Designing an antibody Fv against a phage protein

Target, a phage protein or one domain of it: MKKNYRTAYNQLKKLGVTVYEDDDGFRISGEDNYPEVWADYYCEFGGTVLDDFGVNHKINDILEKQGLFAEWENTGVLGVAEL

Starting Fv, with VH and VL each numbered sequentially: VH: QVQLQESGPGLVKPSETLSLTCTVSGGSSDISYKIWGWIRQPPGKGLEWIGSILQGEITYYNPSLKSRVTISVDTSKNQFSLKMNSMTAADTAVYYCARLHKMYSSSGSGGLNLLAAYWGQGTLVTVSS VL: QSALTQPPSVSGAPGQRVAISCTGSSANIGAGNYVHWYQQLPRTAPKLLIYGDDKRASGVPDRFSGSQSGTSASLVITGLQPEDEADYFCQSYDSSLNAQVFGTGTKVTVL

Computed backbone of the complex, before any changes:
């Protein structure tokens, strides 16, 4: 996993975000939204802590500082990519 | 690598509706989970954002165009589309489809900042009688 | 009137440094909204060059760099090459217009 992905992964894990390593990076759970609402595709919880895509602003901030983006792969899995 | 291709008529009569389609290939997942957009460029001029569609349903349109614009997704064909009503000569432009990504600043007071990561090659649409 | 203003053209000899300004306002760049830059080679579609103010897209040479300060942004090309001759556009979000906005565009000419 590249340095920028590792940095973001570690910061998210430290916050208590459920993250899963894979060969090239990691994914974020879109289903583990208790007690903190982190990623909710349907925007059912969280009020103003989520952006219009169902992603917590803290996640967006951590990823964007590393040049990374959150992107849904399905309703339960939030992917992480770079450009 | 994601590839985008615009298709549709190159000529539209004034007052009629433009209908363009973007075919997406080379991607690994359902296009309804991604962010797609349309951008245009009048010949010899700058770029103008038309609108975007996210998660297959949520649309954000340029307010100057929103009364005339509809963007939609057809997941069964890996396509998304632009309809623009009431075309005039001022709408003559190269039309690009794009795959977008979002960015927010933690201190930002605005809304959704979108960047166009991948662009189609563009299609010229001329509005002429 | 465009929300983001760029000089119409800049020029430089091969190996020189050129800078392209992108002047915005408190409603866009000054609100903390990121700036992205696109390169458009003649008769081609634009291509993402710089995103998030200062991040180079994949495959972009390190002679391209971006920065932001106050209500403005800048794209700098060092070691100018003939293939850098293109149009360059900045882009951000404008809160007062509720729209993604592009700069007016800058033609870079390599002498």
């Amino acid at each position: 996993m590249k340095k920028n992905y590792r940095t973001a992964y570690n910061q998210l894990k430290k916050l208590g975000v459920t993250v899963y390593e894979d060969d090239d990076g990691f994914r974020i759970s879109g289903e583990d939204n208790y007690p903190e609402v982190w990623a909710d595709y349907y925007c059912e919880f969280g009020g103003t802590v989520l952006d219009d895509f169902g992603v917590n602003h803290k996640i967006n901030d951590i990823l964007e500082k590393q040049g990374l983006f959150a992107e849904w792969e399905n309703t339960g899995v939030l992917g992480v990519a770079e450009l | 690598q994601v590839q985008l291709q615009e298709s549709g008529p190159g000529l539209v009569k004034p007052s009629e509706t433009l209908s363009l389609t973007c075919t997406v290939s080379g991607g690994s997942s359902d296009i309804s989970y991604k962010i797609w957009g349309w951008i245009r460029q009048p010949p010899g001029k700058g770029l103008e954002w038309i609108g975007s569609i996210l998660q297959g349903e949520i649309t954000y349109y340029n307010p100057s165009l929103k009364s005339r614009v509809t963007i939609s997704v057809d997941t069964s064909k890996n396509q998304f589309s632009l309809k623009m009503n009431s075309m005039t000569a001022a709408d003559t432009a190269v039309y690009y489809c794009a795959r977008l990504h979002k960015m927010y600043s933690s201190s930002g007071s605005g809304g959704l900042n979108l960047l166009a990561a991948y662009w189609g090659q563009g299609t010229l649409v001329t509005v002429s009688s | 009137q465009s929300a983001l203003t760029q000089p119409p053209s800049v020029s430089g000899a091969p190996g020189q440094r050129v800078a392209i300004s992108c002047t915005g306002s408190s409603a866009n760049i000054g609100a903390g909204n990121y700036v992205h830059w696109y390169q458009q080679l003649p008769r081609t579609a634009p291509k993402l060059l710089i995103y998030g103010d200062d991040k180079r897209a994949s495959g972009v040479p390190d002679r391209f760099s971006g920065s932001q300060s106050g209500t403005s942004a800048s794209l700098v090309i060092t070691g100018l090459q003939p293939e850098d001759e293109a149009d360059y556009f900045c882009q951000s979000y404008d809160s007062s217009l509720n729209a993604q906005v592009f700069g007016t565009g800058t033609k870079v000419t390599v002498l």

Everything said here about structures and binding comes from computational prediction, not measurement.

Problem: What happens when VL tyrosine 34, in CDR-L1, is changed to asparagine?

Solution: The candidate ranks far worse, with no reliable binding pose. Tyr34 only grazes target Glu64, so its contacts do not explain so large a drop.

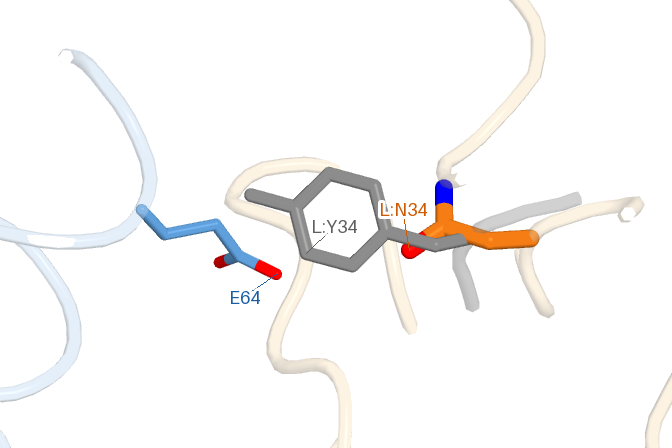
VL tyrosine 34 to asparagine near target Glu64, with the old side chain gray, the new one orange and target residues blue. These views use one predicted model apiece and draw its polar contacts as dashes; a bond that most other predictions lack is treated as absent in the text.

Problem: How does VH tyrosine 104 to isoleucine, in CDR-H3, fare?

Solution: It underperforms badly in silico, and its placement is uncertain. Tyr104 rests against target Asp51 while its backbone hydrogen-bonds to target Glu64. Branched, nonpolar isoleucine probably suits this acidic patch poorly.

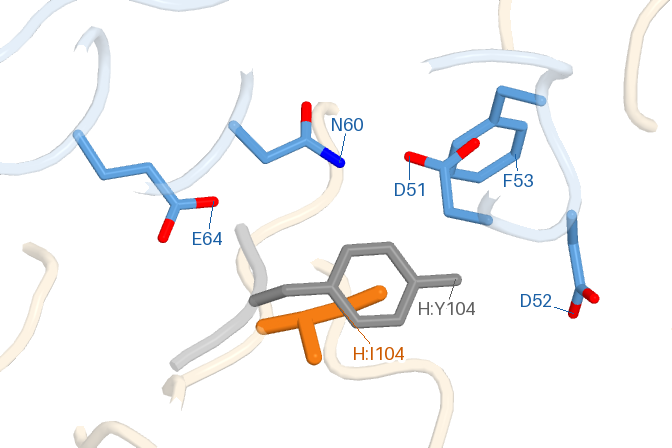
VH tyrosine 104 to isoleucine beside target Asp51 and Glu64.

Problem: What about VH tyrosine 33 to leucine in CDR-H1, with VH methionine 103 to leucine in CDR-H3?

Solution: The pair comes out far behind in the prediction, without a dependable pose. Tyr33 lies against target Tyr41 and the stretch from Trp72 to Thr75, while Met103 touches target Glu64 and Phe69. Leucine lacks the broad ring of one and the flexible reach of the other, so either swap could be responsible.

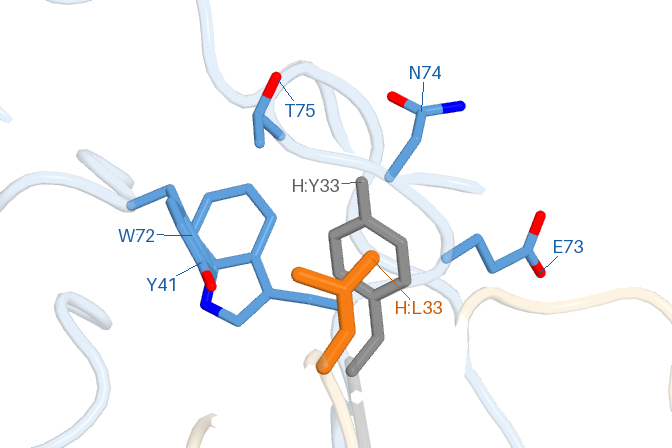
VH tyrosine 33 to leucine near target Tyr41, Trp72 and Asn74.

Problem: Does it help to change VH tyrosine 60 to valine in CDR-H2 and VH leucine 112 to alanine in CDR-H3?

Solution: This is computed to be very unfavorable, and no convincing complex emerges. Tyr60 hydrogen-bonds to target Asp52, and Leu112 leans on target Phe53. Shrinking both plausibly loosens the hold on that loop.

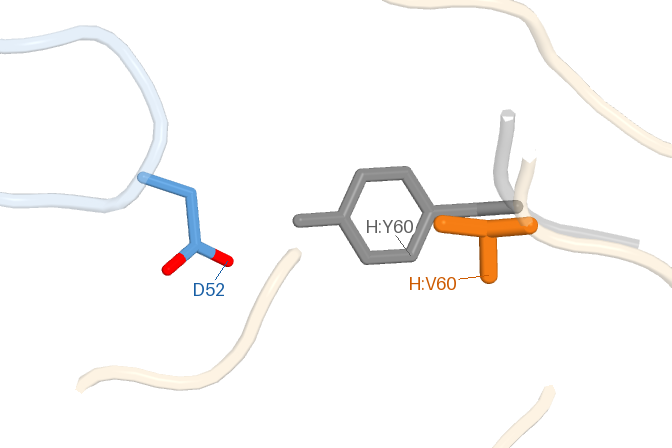
VH tyrosine 60 to valine near target Asp52.

Problem: How does VH leucine 54 to tryptophan, in CDR-H2, compare?

Solution: It ranks better and becomes the parent sequence. Leucine touches only target Phe53, whereas tryptophan also reaches target Tyr41 and Trp72, so its larger ring seems to fill space among these aromatics. Nearby, VH Gln55 gains a hydrogen bond to the target Tyr41 backbone, and VH Tyr60 meets target Phe53.

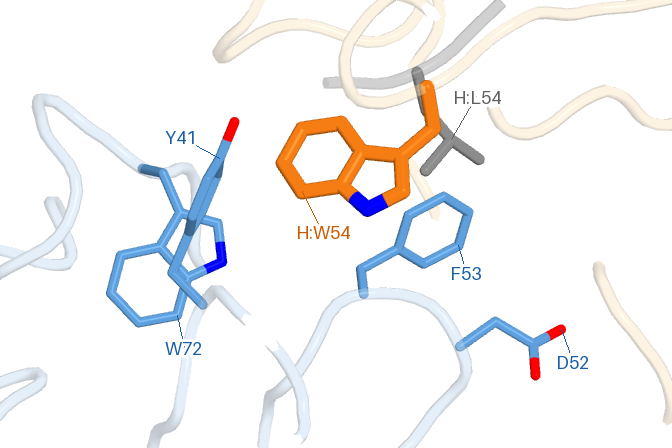
VH leucine 54 to tryptophan among target Tyr41, Phe53 and Trp72.

Problem: What does VL alanine 57 to proline do in CDR-L2?

Solution: The swap outperforms the parent sequence in silico and is carried forward. Alanine merely brushes Leu83, the target's last residue, while proline nestles against it, probably adding nonpolar contact and stiffening the loop. Elsewhere, VH Gln55 and Tyr104 gain hydrogen bonds to target Tyr41 and Asp51, respectively, though VH Lys34 loses its bond to the target Trp72 backbone.

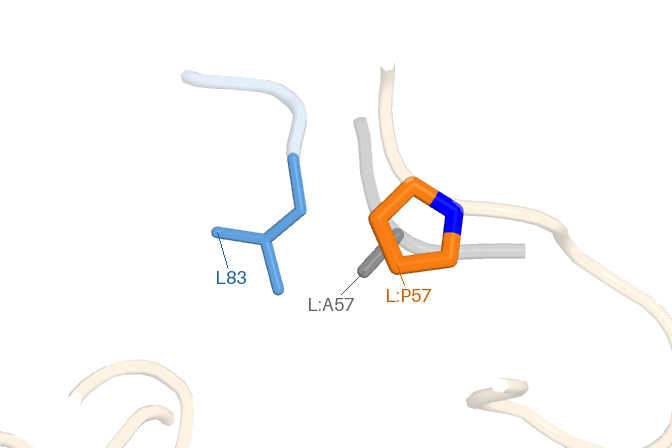
VL alanine 57 to proline beside target Leu83.

Problem: What if VH tyrosine 60 to valine is paired with VH leucine 112 to phenylalanine?

Solution: The candidate ranks much worse. Phe112 keeps leucine's contact with target Phe53, but Val60 gives up tyrosine's hold on target Asp52 and Phe53. Valine's short reach is a likely cause, although it is never tested alone.

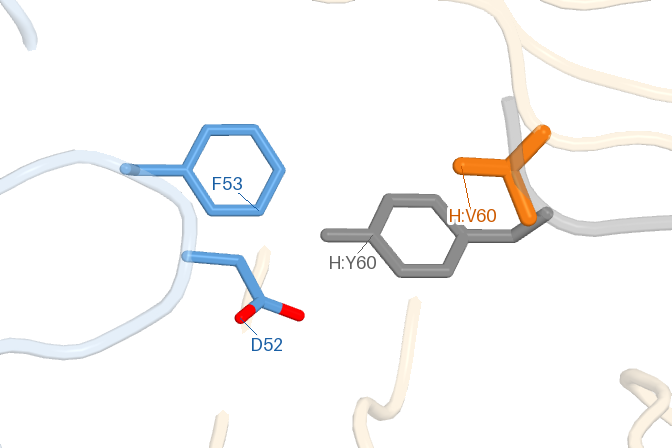
VH tyrosine 60 to valine near target Asp52 and Phe53.

Problem: How does VH histidine 101 to arginine, in CDR-H3, turn out?

Solution: It falls far behind in the prediction, with no trustworthy pose. His101 sits against target Phe69, Glu71 and Leu83. Despite the nearby acid, this partly nonpolar site may fit a compact ring better than a long, charged chain.

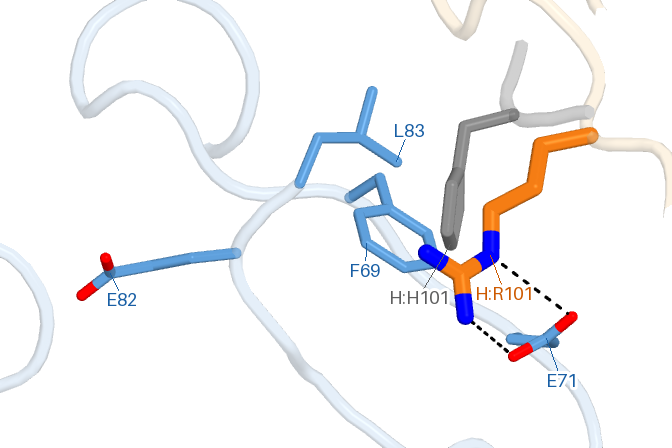
VH histidine 101 to arginine near target Phe69, Glu71 and Leu83.

Problem: What comes of VH tyrosine 33 to arginine, with VH arginine 99 to tyrosine in CDR-H3?

Solution: The combination is computed to be strongly unfavorable. Arg33 hydrogen-bonds to the target Tyr41 backbone and still touches target Trp72, but loses target Glu73 and Asn74. Tyr99 replaces a salt bridge to target Glu71 with a hydrogen bond. The pose also shifts, pulling VH Trp54 and Gln55 off target Tyr41, and neither swap can be singled out.

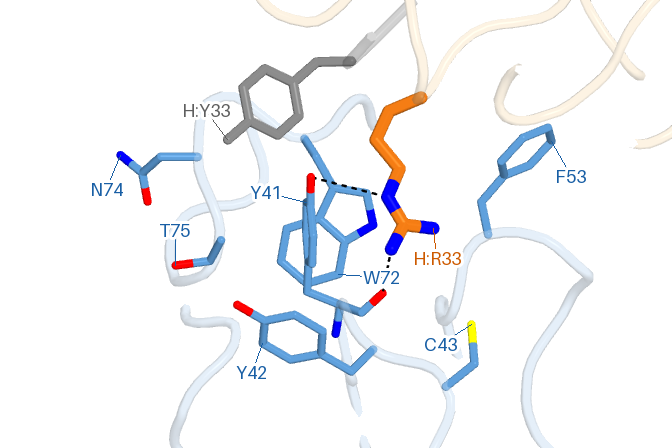
VH tyrosine 33 to arginine near target Tyr41 and Trp72.

Problem: How do VH glutamine 55 to glycine, in CDR-H2, and VH methionine 103 to arginine fare together?

Solution: They rank far worse, leaving the binding mode unresolved. Glycine removes the side chain that hydrogen-bonds to target Tyr41. Arginine could pair with target Glu64, but brings charge to where methionine meets target Phe69. Either might do the damage.

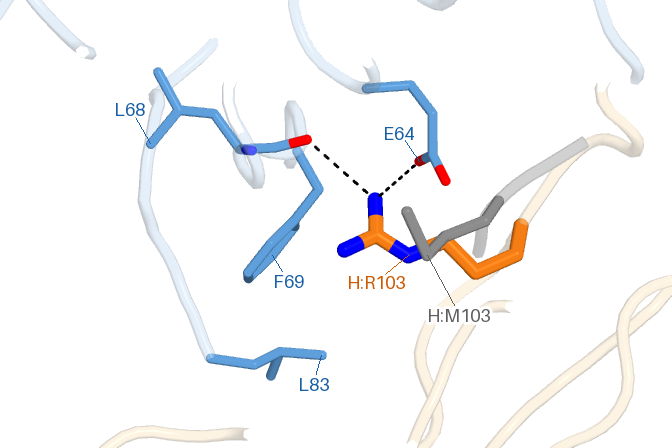
VH methionine 103 to arginine near target Glu64 and Phe69.

Problem: What about VH lysine 34 to histidine, in CDR-H1, with VH histidine 101 to tryptophan?

Solution: This candidate underperforms heavily in silico and has no reliable pose. Short, mostly neutral histidine is unlikely to preserve lysine's salt bridge to target Glu71, and tryptophan may be too bulky beside target Phe69 and Leu83.

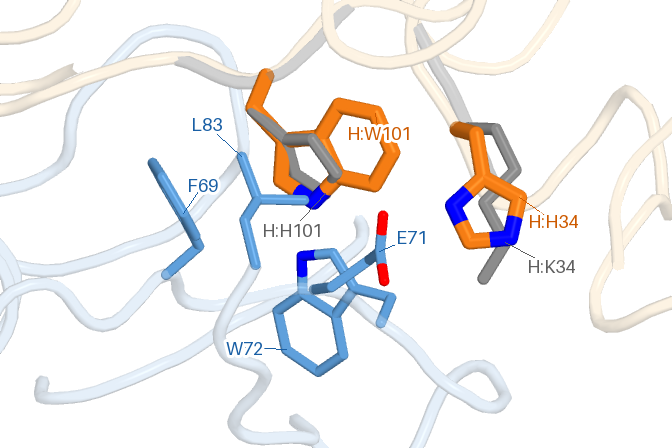
VH lysine 34 to histidine and histidine 101 to tryptophan, overlaid on the parent pose near target Phe69, Glu71 and Leu83.

Problem: What is the effect of VL tyrosine 34 to threonine?

Solution: It comes out behind in the prediction. In the parent sequence, Tyr34 now rests on target Glu64, whereas threonine makes no lasting contact, and VH Met103 loses that glutamate too. Threonine, like asparagine, is probably too short to support this edge of the interface.

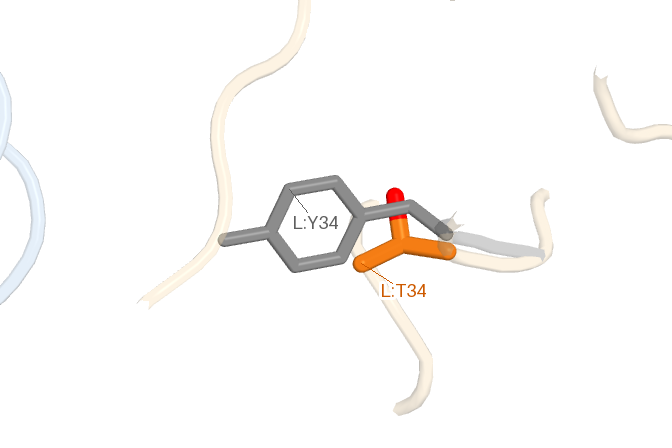
VL tyrosine 34 to threonine, with the parent overlaid on the new pose and no target residue close enough to draw.

Problem: How do VH tyrosine 104 to arginine and VH glycine 108 to threonine, both in CDR-H3, compare?

Solution: The pair ranks much worse. Arg104 keeps the backbone bond to target Glu64 but touches target His57 instead of Asp51 and Asn60, gaining no salt bridge from the surrounding acids. Position 108 makes no persistent target contact either way, though replacing glycine could strain the loop.

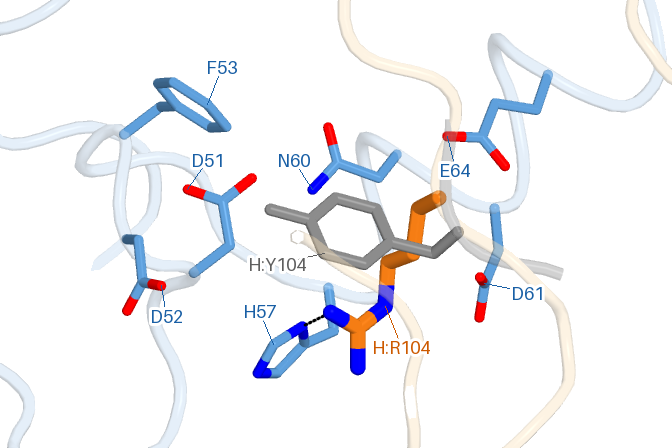
VH tyrosine 104 to arginine near target Asp51, His57, Asn60 and Glu64.

Problem: What happens with VH arginine 99 to asparagine plus VH tyrosine 104 to tryptophan?

Solution: The result is computed to be very unfavorable. Asn99 loses the salt bridge to target Glu71. Trp104 touches target Asp51 and Asp52 and hydrogen-bonds to target His57, but lacks tyrosine's hydrogen bond to target Asp51. The new contacts apparently fail to offset these losses.

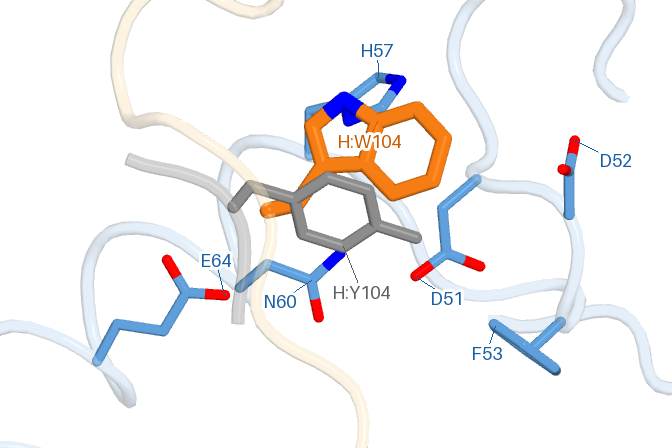
VH tyrosine 104 to tryptophan near target Asp51, Asp52 and His57.

Problem: What about VH lysine 34 to arginine with VH histidine 101 to phenylalanine?

Solution: The candidate outperforms the parent sequence in silico and takes its place. Arg34 keeps the salt bridge to target Glu71, lies against that residue and hydrogen-bonds to the target Trp72 backbone. Phe101 retains histidine's contacts with target Phe69, Glu71 and Leu83 using a more hydrophobic ring, and VH Tyr118 now meets target Leu83. Both swaps look chemically suitable, but their contributions cannot be separated.

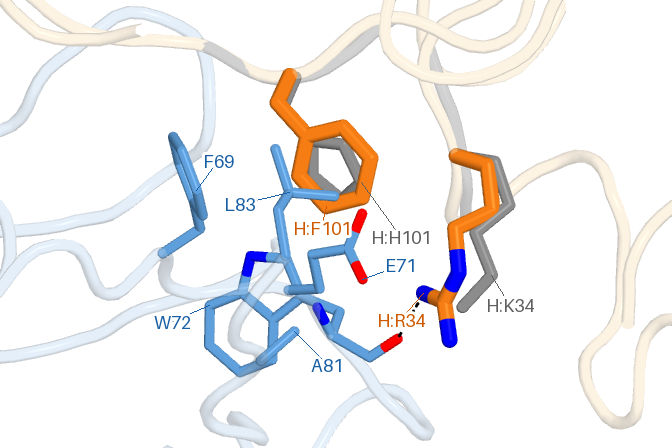
VH lysine 34 to arginine and histidine 101 to phenylalanine near target Phe69, Glu71, Trp72 and Leu83.

Problem: How does VL tyrosine 51 to aspartate, in the framework, fare?

Solution: It ranks far worse, and no credible pose is found. Tyr51 hydrogen-bonds to the target Gly67 backbone and covers target Phe69 and Leu83. Aspartate probably cannot cover that patch, and it adds negative charge facing an acidic target.

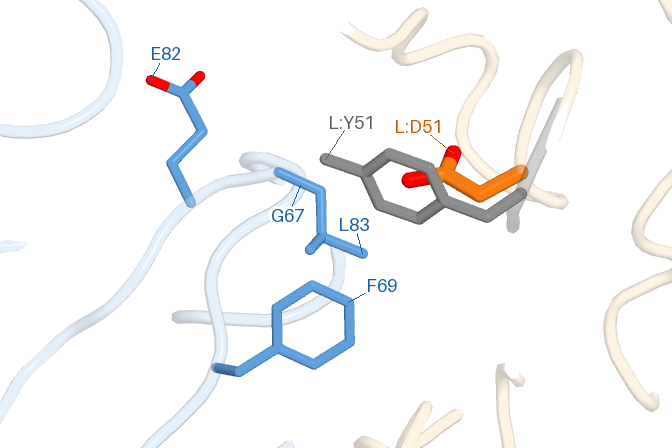
VL tyrosine 51 to aspartate, overlaid on the parent pose near target Gly67, Phe69 and Leu83.

Problem: What does VH arginine 99 to glutamine do?

Solution: It comes out far behind in the prediction, with an uncertain pose. Neutral glutamine cannot form arginine's salt bridge to target Glu71. Since no other swap is present, this suggests that the long, positive side chain matters.

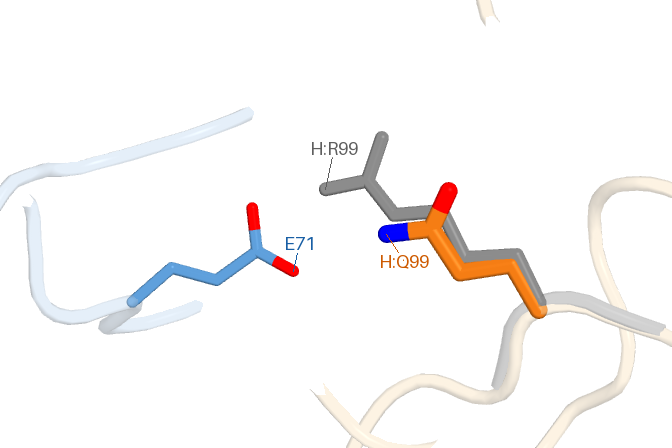
VH arginine 99 to glutamine, overlaid on the parent pose near target Glu71.

The best design combines VH leucine 54 to tryptophan, VH lysine 34 to arginine, VH histidine 101 to phenylalanine and VL alanine 57 to proline. It ranks far better than the start, with a confidently predicted interface.

Final Fv: VH: QVQLQESGPGLVKPSETLSLTCTVSGGSSDISYRIWGWIRQPPGKGLEWIGSIWQGEITYYNPSLKSRVTISVDTSKNQFSLKMNSMTAADTAVYYCARLFKMYSSSGSGGLNLLAAYWGQGTLVTVSS VL: QSALTQPPSVSGAPGQRVAISCTGSSANIGAGNYVHWYQQLPRTAPKLLIYGDDKRPSGVPDRFSGSQSGTSASLVITGLQPEDEADYFCQSYDSSLNAQVFGTGTKVTVL

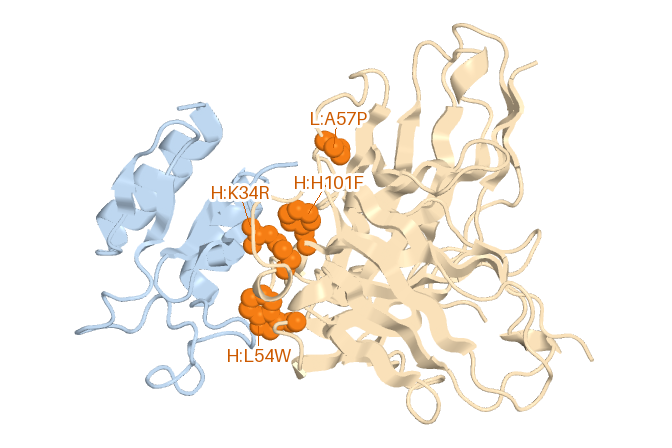
The final complex, with the target pale blue, the Fv pale orange and the changed side chains as orange spheres.

The predictions favor a binder that covers two hydrophobic patches on this target. Around target Tyr41, Phe53 and Trp72, they favor large aromatics at VH Tyr33, Trp54 and Tyr60, supported by VH Ile35 and Leu112. Around target Phe69 and Leu83, they favor rings at VH Phe101, VL Tyr51 and VL Pro57, alongside flexible VH Met103.

The target's acids call for specific partners: VH Arg34 and Arg99 at target Glu71, VH Lys102 and Tyr104 at target Asp51, and VL Tyr34 beside target Glu64. The predictions argue against shortening the contacting tyrosines, neutralizing VH Arg99, or placing charge at VH 101 or VL 51. Evidence for VH 33, 34, 60, 103 and 112 comes only from paired swaps, and VH Ile35 and Lys102 are never varied, so those preferences are less certain.